The target is carboxymethylenebutenolidase.

Target sequence: MKYLHHLLVLLFFTFSLFSCGNKNDKKEENKDEAKVETDTTVAPKTEDEELSESPRHHEWVTLSHNDREFQAFVAYPETNEATKSVIVIHENRGLNDWARLFADKLAEAGYLVIAPDLISNTQEGKRRTTDFKNPDAARDAIYALEPQQVTADLDAAFNYIKEDSASTGEVAVVGFCWGGSQTFRYVTNNQEISSAHVFYGTGPEDVKAIANISAPVYGYYGGDDNRVNSTIEASEKMMEEAGKTYKYEIYEGAGHAFMRSGHQPDAEKVNKEAHEKAWERLKDLLK

Starting minibinder sequence: MRRRFRDEDLERIREFIRRYREQGRPLSPQAMVEFFDFFFDDDDDDDDGNELYEEFLELIRELQR

In silico complex, binder last:
């Protein structure tokens, strides 16, 4: 195991929102954020504010399969022409503001995007991730999901967006962390996906599932994400032995979830640079 | 055992090891990360993630003896 990966696999928590070194979580503790006053500039926009200011059309749609109905967020590109579509699979905290903002940024780049809320309606009264009590409750709901339901939800999203009149019918999948692992797994179940983009996610251990993959799989990893990166060699060997395409980049110094943490106004330079490089690579490969 | 791994966590880890042993399956890197993520991971970036995962791996090695 490369020692470099060791430094980045330190446990990551959702305290990017709470960055002050993270006790900063809600510290609602103090709207101390008002304290940016010393620079006397407009405070950085929240992800919800960025999203609400987007000029792209957004809508929520209800998807269904069997007896299950669930919500998905759809972002439309600013064009009259049909475009390639992208399914965005959220992190282990559900379809939060960052995940929807990422979908909007893909729409800004010219793609029709659907981001299913995979914990929608998994608990009574919880129509969307934002109806859960807090991020920990959302995470618990994510880890209670059955893999077959995730596959069926993704199939519903795939069929919906593929048939949208704004779509060319070509569909790629992009996912982050838990969603990255689900992306890798989903392309073992759907041979019509054009490409899979796995951000700091793990691959399946089942050789038979790997053999079903048709899509090229592209990995995006932080160099200091030792936990996830410990799985890369095994996935690479399995994909190669099955004759499948697996190509990845490792962004040195970046941590787990660098696409989200690198977006923050106070992002560490290494995470910001990794975010920028990975974004450009994603756009190039989606073309 | 560190405080992050309580007695009920140890039982989960023992059961995980036992299931793989009974099936004759090696503990793959993917299986270990998947198990760790299910029970112990937080998706937030912080510096303790590598340390906690290394402690988990050490505990796996101890419990396999």
């Amino acid at each position: 195991m490369k020692y470099l990966h060791h430094l980045l696999v330190l446990l990551f928590f959702t305290f990017s929102l709470f960055s002050c070194g993270n006790k900063n979580d809600k510290k609602e503790e103090n709207k101390d954020e008002a304290k940016v006053e010393t620079d006397t500039t407009v405070a950085p926009k929240t992800e919800d504010e960025e999203l609400s200011e987007s000029p792209r059309h957004h809508e929520w749609v209800t998807l269904s399969h069997n007896d299950r109905e669930f919500q998905a967020f759809v972002a439309y590109p600013e064009t009259n022409e049909a475009t390639k579509s992208v399914i965005v699979i959220h992190e282990n905290r559900g379809l939060n503001d960052w995940a929807r903002l990422f979908a909007d940024k893909l729409a800004e780049a010219g793609y029709l995007v659907i981001a299913p809320d995979l914990i929608s309606n998994t608990q009574e009264g919880k129509r969307r991730t934002t109806d859960f009590k807090n991020p920990d409750a959302a995470r618990d709901a994510i880890y209670a999901l059955e893999p077959q339901q995730v596959t069926a939800d993704l199939d519903a999203a795939f069929n919906y967006i593929k048939e949208d009149s704004a779509s060319t019918g070509e569909v790629a999948v992009v996912g982050f962390c838990w969603g990255g692992s689900q992306t890798f797994r989903y392309v073992t179940n759907n041979q019509e996906i054009s490409s899979a983009h796995v951000f700091y996610g793990t691959g399946p251990e089942d050789v038979k599932a790997i053999a079903n993959i048709s899509a090229p799989v592209y990995g995006y990893y932080g160099g200091d994400d030792n936990r996830v990166n410990s799985t890369i060699e095994a996935s690479e060997k399995m994909m190669e032995e099955a004759g499948k395409t697996y190509k990845y980049e490792i962004y040195e110094g970046a941590g787990h979830a660098f696409m989200r943490s690198g977006h923050q106004p106070d992002a560490e330079k290494v995470n910001k640079e990794a975010h920028e490089k990975a974004w450009e690579r994603l756009k190039d490969l989606l073309k | 055992m560190r405080r992050r791994f309580r007695d009920e966590d140890l039982e989960r880890i023992r059961e995980f090891i036992r299931r793989y042993r009974e099936q004759g399956r090696p503990l793959s890197p993917q299986a270990m990360v998947e198990f760790f993520d299910f029970f112990f991971d937080d998706d937030d970036d912080d510096d303790d993630g590598n340390e906690l995962y290394e402690e988990f791996l050490e505990l796996i090695r101890e419990l396999q003896r």

Every structure and binding effect described here was computed, and none was measured.

The first step made the binder replacements Q30F, in helix 2, and Y53W, in helix 3, and computed binding went up. Q30 had rested against target E205 and T231; the phenylalanine kept both and spread onto G203, A234, S235 and M238, a patch with enough nonpolar surface that a ring probably suited it better than an amide. Y53 had lain against target R227, and the broader tryptophan covered N226 as well. The binder shifted, losing the hydrogen bond from its Y20 to target E205. Neither replacement could be credited separately, and both entered the running best.

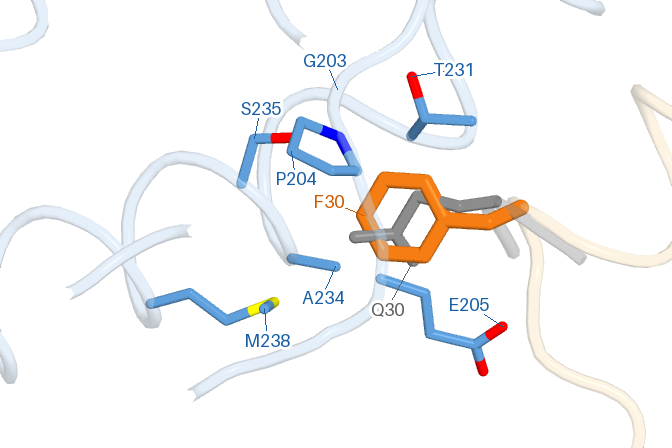
Q30F beside target G203, E205, T231, A234, S235 and M238, with the old side chain gray, the new one orange and target residues blue. Throughout, dashed lines are the polar contacts of just the one model drawn; the description keeps to bonds found in a majority of the models.

Step two combined N50L with the reversion W53Y, both in helix 3, and predicted affinity was lower. N50 had hydrogen-bonded to the backbone of target D224 and N226. Leucine has a similar size but no polar side-chain group, and it only grazed them. The tyrosine retained target R227 but gave up N226. Binder E54 found a hydrogen bond to N226 in the shifted pose, apparently too little compensation, and N50 and W53 stayed.

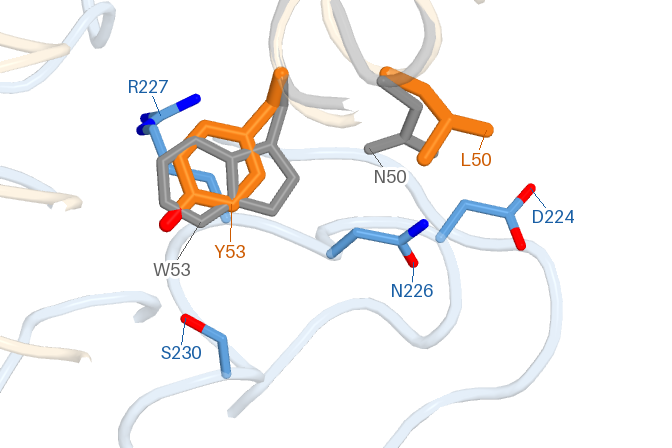
N50L and W53Y near target D224, N226 and R227, with the old binder laid onto the new pose.

Next came S28K, in the loop before helix 2, with W53S, and by the model this variant was far less likely to bind. S28 had hydrogen-bonded to target E205, while W53 had covered target N226 and R227. The variant could not be placed reliably, so there were no new contacts to interpret. Shrinking an indole to a serine plausibly removed useful packing, although the lysine may also have contributed. Both replacements were dropped.

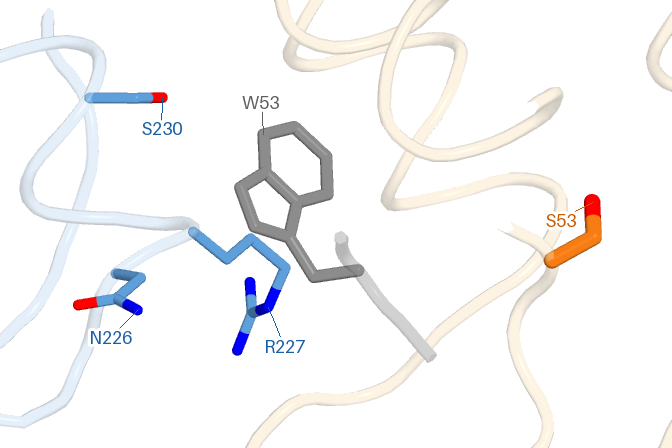
W53S near target N226, R227 and S230, with the variant laid onto the earlier design's pose.

Step four paired F38V, in helix 2, with D41G, in the following loop, and the result was superior by the score. F38 had leaned on target Y143 and made a backbone hydrogen bond to R139. The valine nestled among target I142, Y143 and W178, and the backbone bond now went to N92. D41 had formed a salt bridge with target R227 and a backbone hydrogen bond to R139, whereas glycine merely brushed N92, R227 and H256.

The smaller residues may have let the binder settle more snugly, though their effects could not be separated. As the pose moved, binder R6 and R12 gained salt bridges to target D136 and D140, respectively, and binder V33 reached target V228, while the bridge from binder R25 to target E205 was among the losses. This variant became the running best.

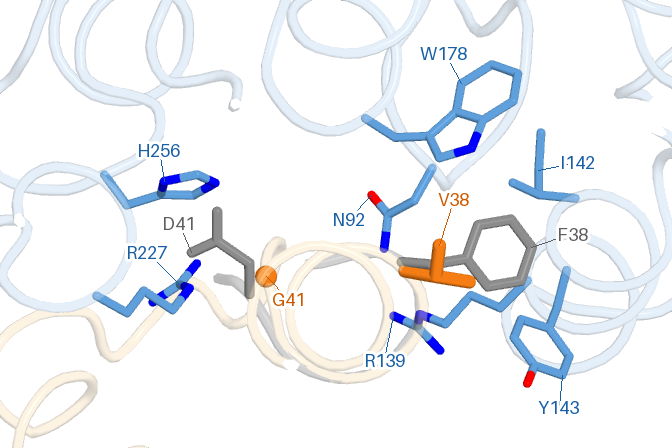
F38V and D41G among target N92, R139, I142, Y143, W178 and R227, with the old binder laid onto the new pose.

The fifth step, Q23N in helix 1 with D43P in the loop after helix 2, was predicted to be damaging. Position 23 had no lasting contact with the target in either form. D43 had none either, and the proline gained packing against target A257 and R260. However, neighboring binder D42 lost its backbone hydrogen bond to target R93, and binder V38 and F39 came away from target I142 and D140. Proline restricts the backbone, and it may have bought its own contacts at its neighbors' expense. The running best was unchanged.

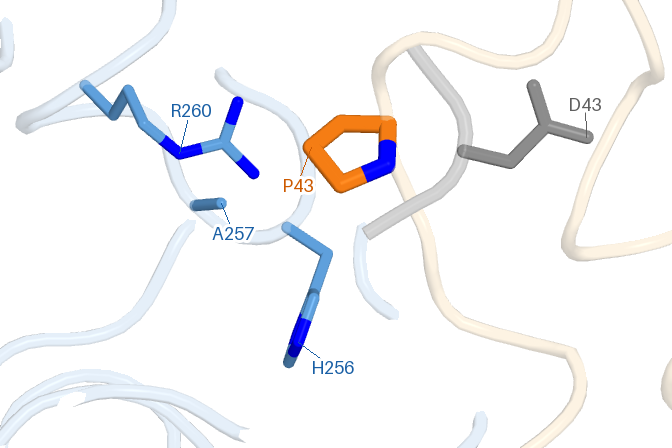
D43P beside target H256, A257 and R260.

Step six introduced R4Q, near the binder's N terminus, and E54D, in helix 3, and the pair was predicted to be tolerated, with essentially no change. Neither position engaged the target steadily before or after, which fits that result. A salt bridge appeared between binder D45 and target R260 without evident benefit, and the replacements were not carried forward.

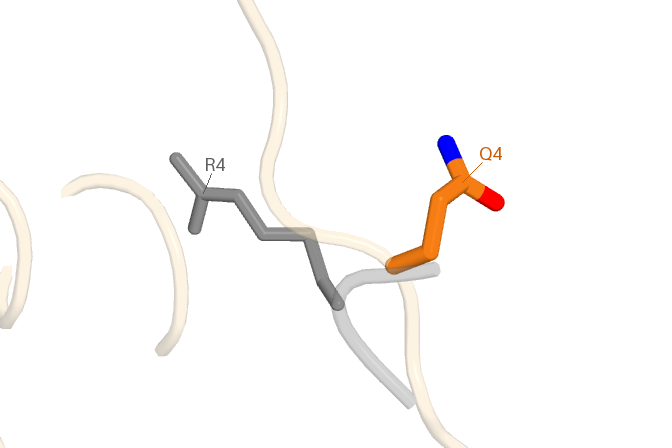
R4Q, with no target residue close enough to be drawn.

With E34R and F36L, both in helix 2, computed binding went down. E34 had hydrogen-bonded to target Q182, and the longer, oppositely charged arginine found no stable partner. F36 had packed against target R227, which leucine scarcely reached. An aromatic ring offers an arginine a broad face that a branched aliphatic group cannot, so either loss could have mattered. The binder also adopted a different pose, and the pair was set aside.

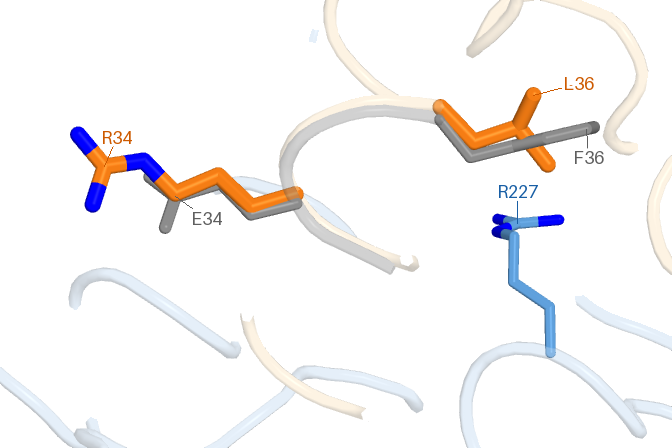
E34R and F36L with target R227, the old binder laid onto the new pose.

Step eight brought R19K, in helix 1, and W53H, giving a design that was inferior by the score. R19 had both packed against and hydrogen-bonded to target Y143. Lysine preserved the charge but held neither contact, suggesting that the flat guanidinium group was the useful feature. The histidine still lay against target R227, as tryptophan had, though with a smaller ring. Binder F39 also lost its packing against target R139 and D140. Neither replacement was kept.

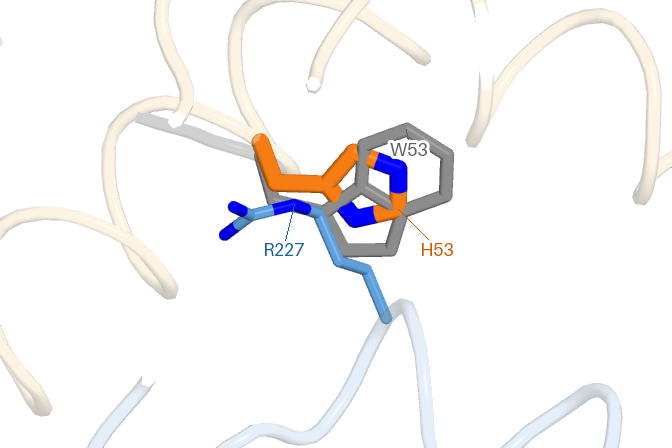
W53H beside target R227.

Predicted affinity was lower after step nine, which joined F16V, in helix 1, to the loop replacement D42M. F16 had only skimmed target Y143, and valine made no steady contact. D42 had been much more involved, with salt bridges to target R93 and R139, a hydrogen bond to N92 and a backbone hydrogen bond to R93. Methionine, in a different pose, managed just a backbone hydrogen bond to N92. Removing a carboxylate from between arginines seemed the likelier cause, although it was not tested alone. The running best stood.

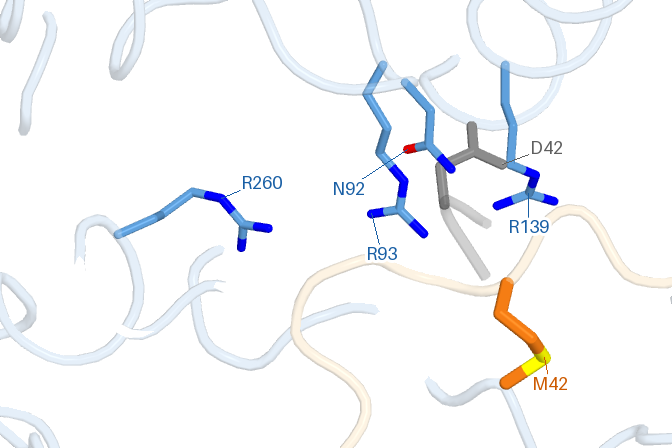
D42M among target N92, R93, R139 and R260.

Step ten made the helix 2 replacements E34D and F35L, leaving the binder less likely to bind, by the model. The shorter acid hydrogen-bonded to target T202 in place of Q182, and leucine kept only a trace of the packing that F35 had made against target Y143. Binder V38 also lost target I142 and W178, while binder R6 and E8 came near like charges at target R139 and D140. Even these conservative replacements appeared to loosen the fit around Y143, and they were discarded.

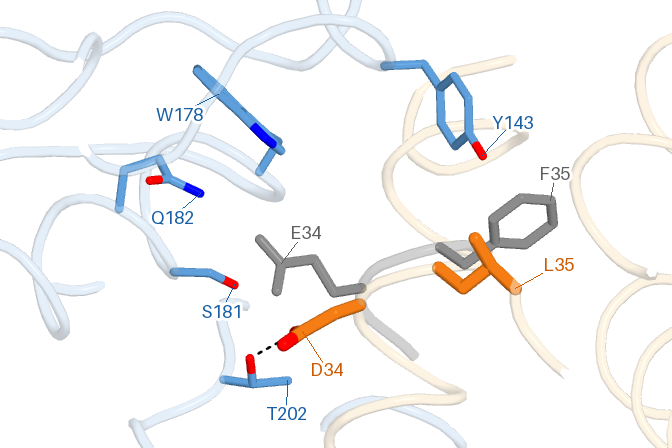
E34D and F35L near target Y143, W178, Q182 and T202.

R12Y, in helix 1, and V33F, in helix 2, followed, and computed binding fell sharply. The tyrosine still packed against and hydrogen-bonded to target D140, but could not reproduce the arginine's salt bridge. V33 had fitted against target T202, R227 and V228; phenylalanine exchanged V228 for T231, and binder F30 lost its hold on target T231 and A234. The larger ring may have crowded its neighbor off that patch, compounding the loss of a charge pair. R12 and V33 were retained.

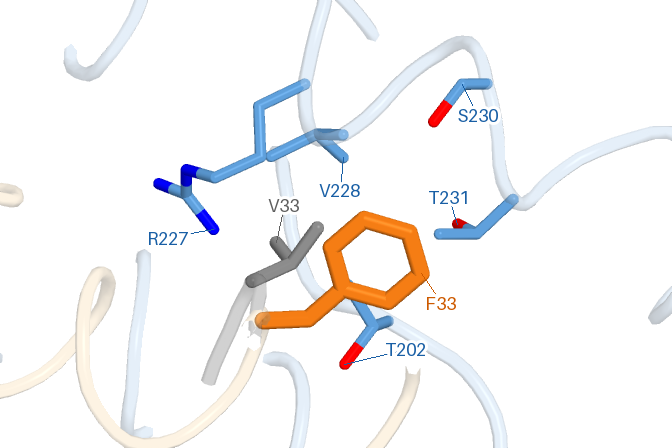
V33F among target T202, R227, V228 and T231.

Step twelve combined F30P with F36L and was predicted to be severely damaging. Proline still touched target T231 and A234, but lacked the phenylalanine's reach to G203 and E205. As in step seven, leucine at 36 hardly met target R227. The binder shifted, and its R6 and R12 lost their salt bridges. Stripping two aromatic faces from helix 2 probably removed much of what positioned it, and the variant was not adopted.

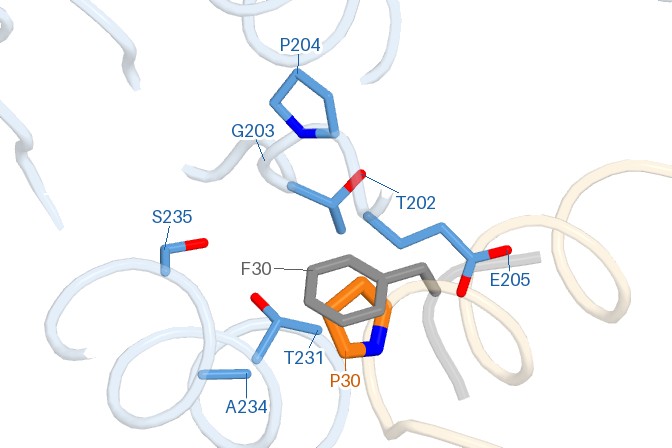
F30P beside target G203, E205, T231 and A234.

Step thirteen put F16T together with the loop replacement D46N and proved inferior by the score. Threonine grazed target Y143 much as phenylalanine had, and position 46 had no persistent contact either way. The pose moved and binder F39 slipped off target D140, but the contacts at the replaced positions did not explain the result. F16 may support the binder's own fold. Both original residues stayed.

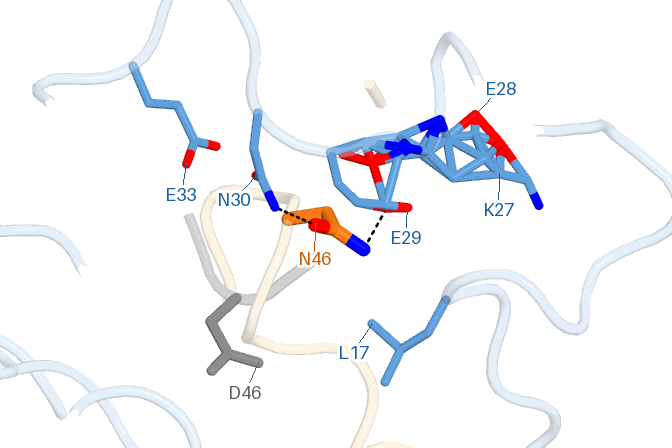
D46N with target L17, K27, E28, E29, N30 and E33, the old binder laid onto the new pose.

For R19V with E34P, in step fourteen, predicted affinity was lower. Valine lost the arginine's packing and hydrogen bond with target Y143, and proline lost the glutamate's hydrogen bond to target Q182; neither found another partner. Lacking a backbone amide hydrogen, proline could also have distorted helix 2. The salt bridges from binder R6 and R12 disappeared as the pose shifted, and the running best remained as it was.

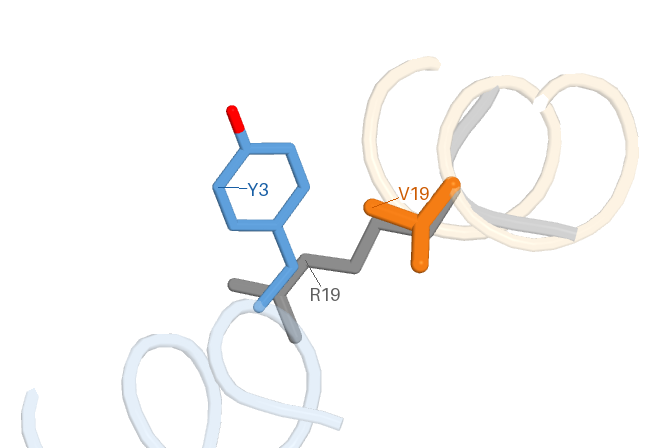
R19V with target Y3, the old binder laid onto the new pose.

Step fifteen made two loop replacements, S28F and D44N, and computed binding declined. Phenylalanine gave up the serine's hydrogen bond to target E205 and lay against S230 instead. The neutral asparagine lost the aspartate's salt bridge with target R260. In the shifted pose, binder R25 paired with target E205, but binder R6 and R12 lost their bridges. The new contacts apparently did not repay the polar ones surrendered, and the pair was left behind.

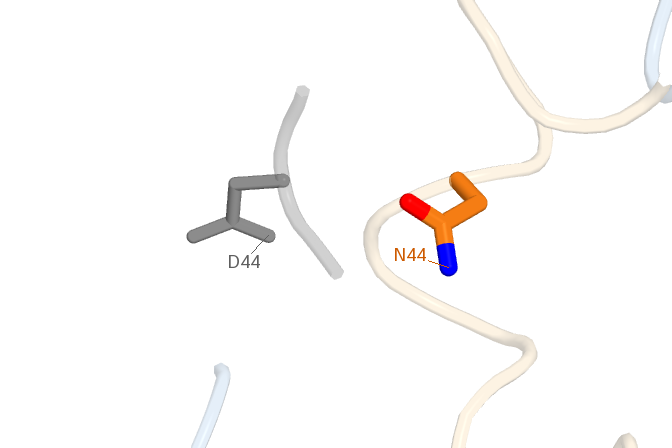
D44N, with the old binder laid onto the new pose and no target residue close enough to be drawn.

Step sixteen, F16E with F36M, made the design much less likely to bind, by the model. Glutamate lost the faint contact that F16 had with target Y143, while methionine still packed against target R227, as F36 had. These small local differences did not account for so large a drop. A charge at position 16 may have unsettled the binder's helical packing, or methionine may have been a poor substitute for the ring. The pose moved, binder R6 and R12 again lost their salt bridges, and neither replacement was kept.

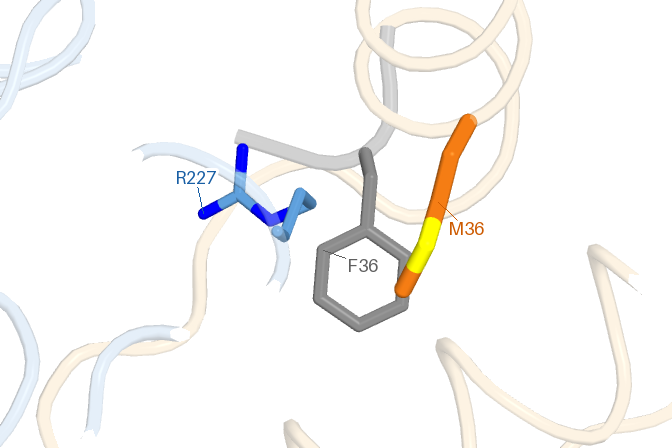
F36M beside target R227.

The best design overall was the one from step four, carrying Q30F, F38V, D41G and Y53W. It was far superior to the start by the score, and its interface was predicted with confidence.

Final sequence: MRRRFRDEDLERIREFIRRYREQGRPLSPFAMVEFFDVFFGDDDDDDDGNELWEEFLELIRELQR

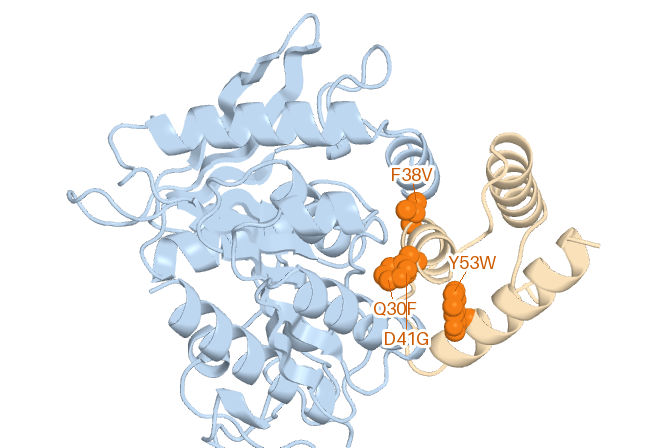
The whole final complex, with the target pale blue, the binder pale orange and the side chains that differ from the start shown as orange spheres.

Because replacements always came in pairs, the preferences at single positions remain inferences. The predictions favored an interface carried by binder helix 2, with side chains sized to each patch. That meant aromatic rings at 30, against target G203, E205, T231 and A234, at 35 and 39, around target Y143, and at 36, against target R227, where tryptophan at binder 53 also packed. Compact valines were favored at 33, beside target T202 and V228, and at 38, among target I142, Y143 and W178, the latter together with glycine at binder 41.

Around this center, the predictions favored matched polar partners: binder aspartates at 37 for target R227, at 42 for R93 and R139, and at 44 for R260, and binder arginines at 6, 12 and 19 for target D136, D140 and Y143, respectively. Binder S28, E34 and N50 supplied hydrogen bonds to target E205, Q182 and the backbone of D224 and N226. The predictions disfavored variants that trimmed the interface aromatics, enlarged position 33, neutralized the paired charges, swapped hydrogen-bonding side chains for hydrophobic ones, put proline at 30, 34 or 43, or replaced binder F16, little though it touched the target.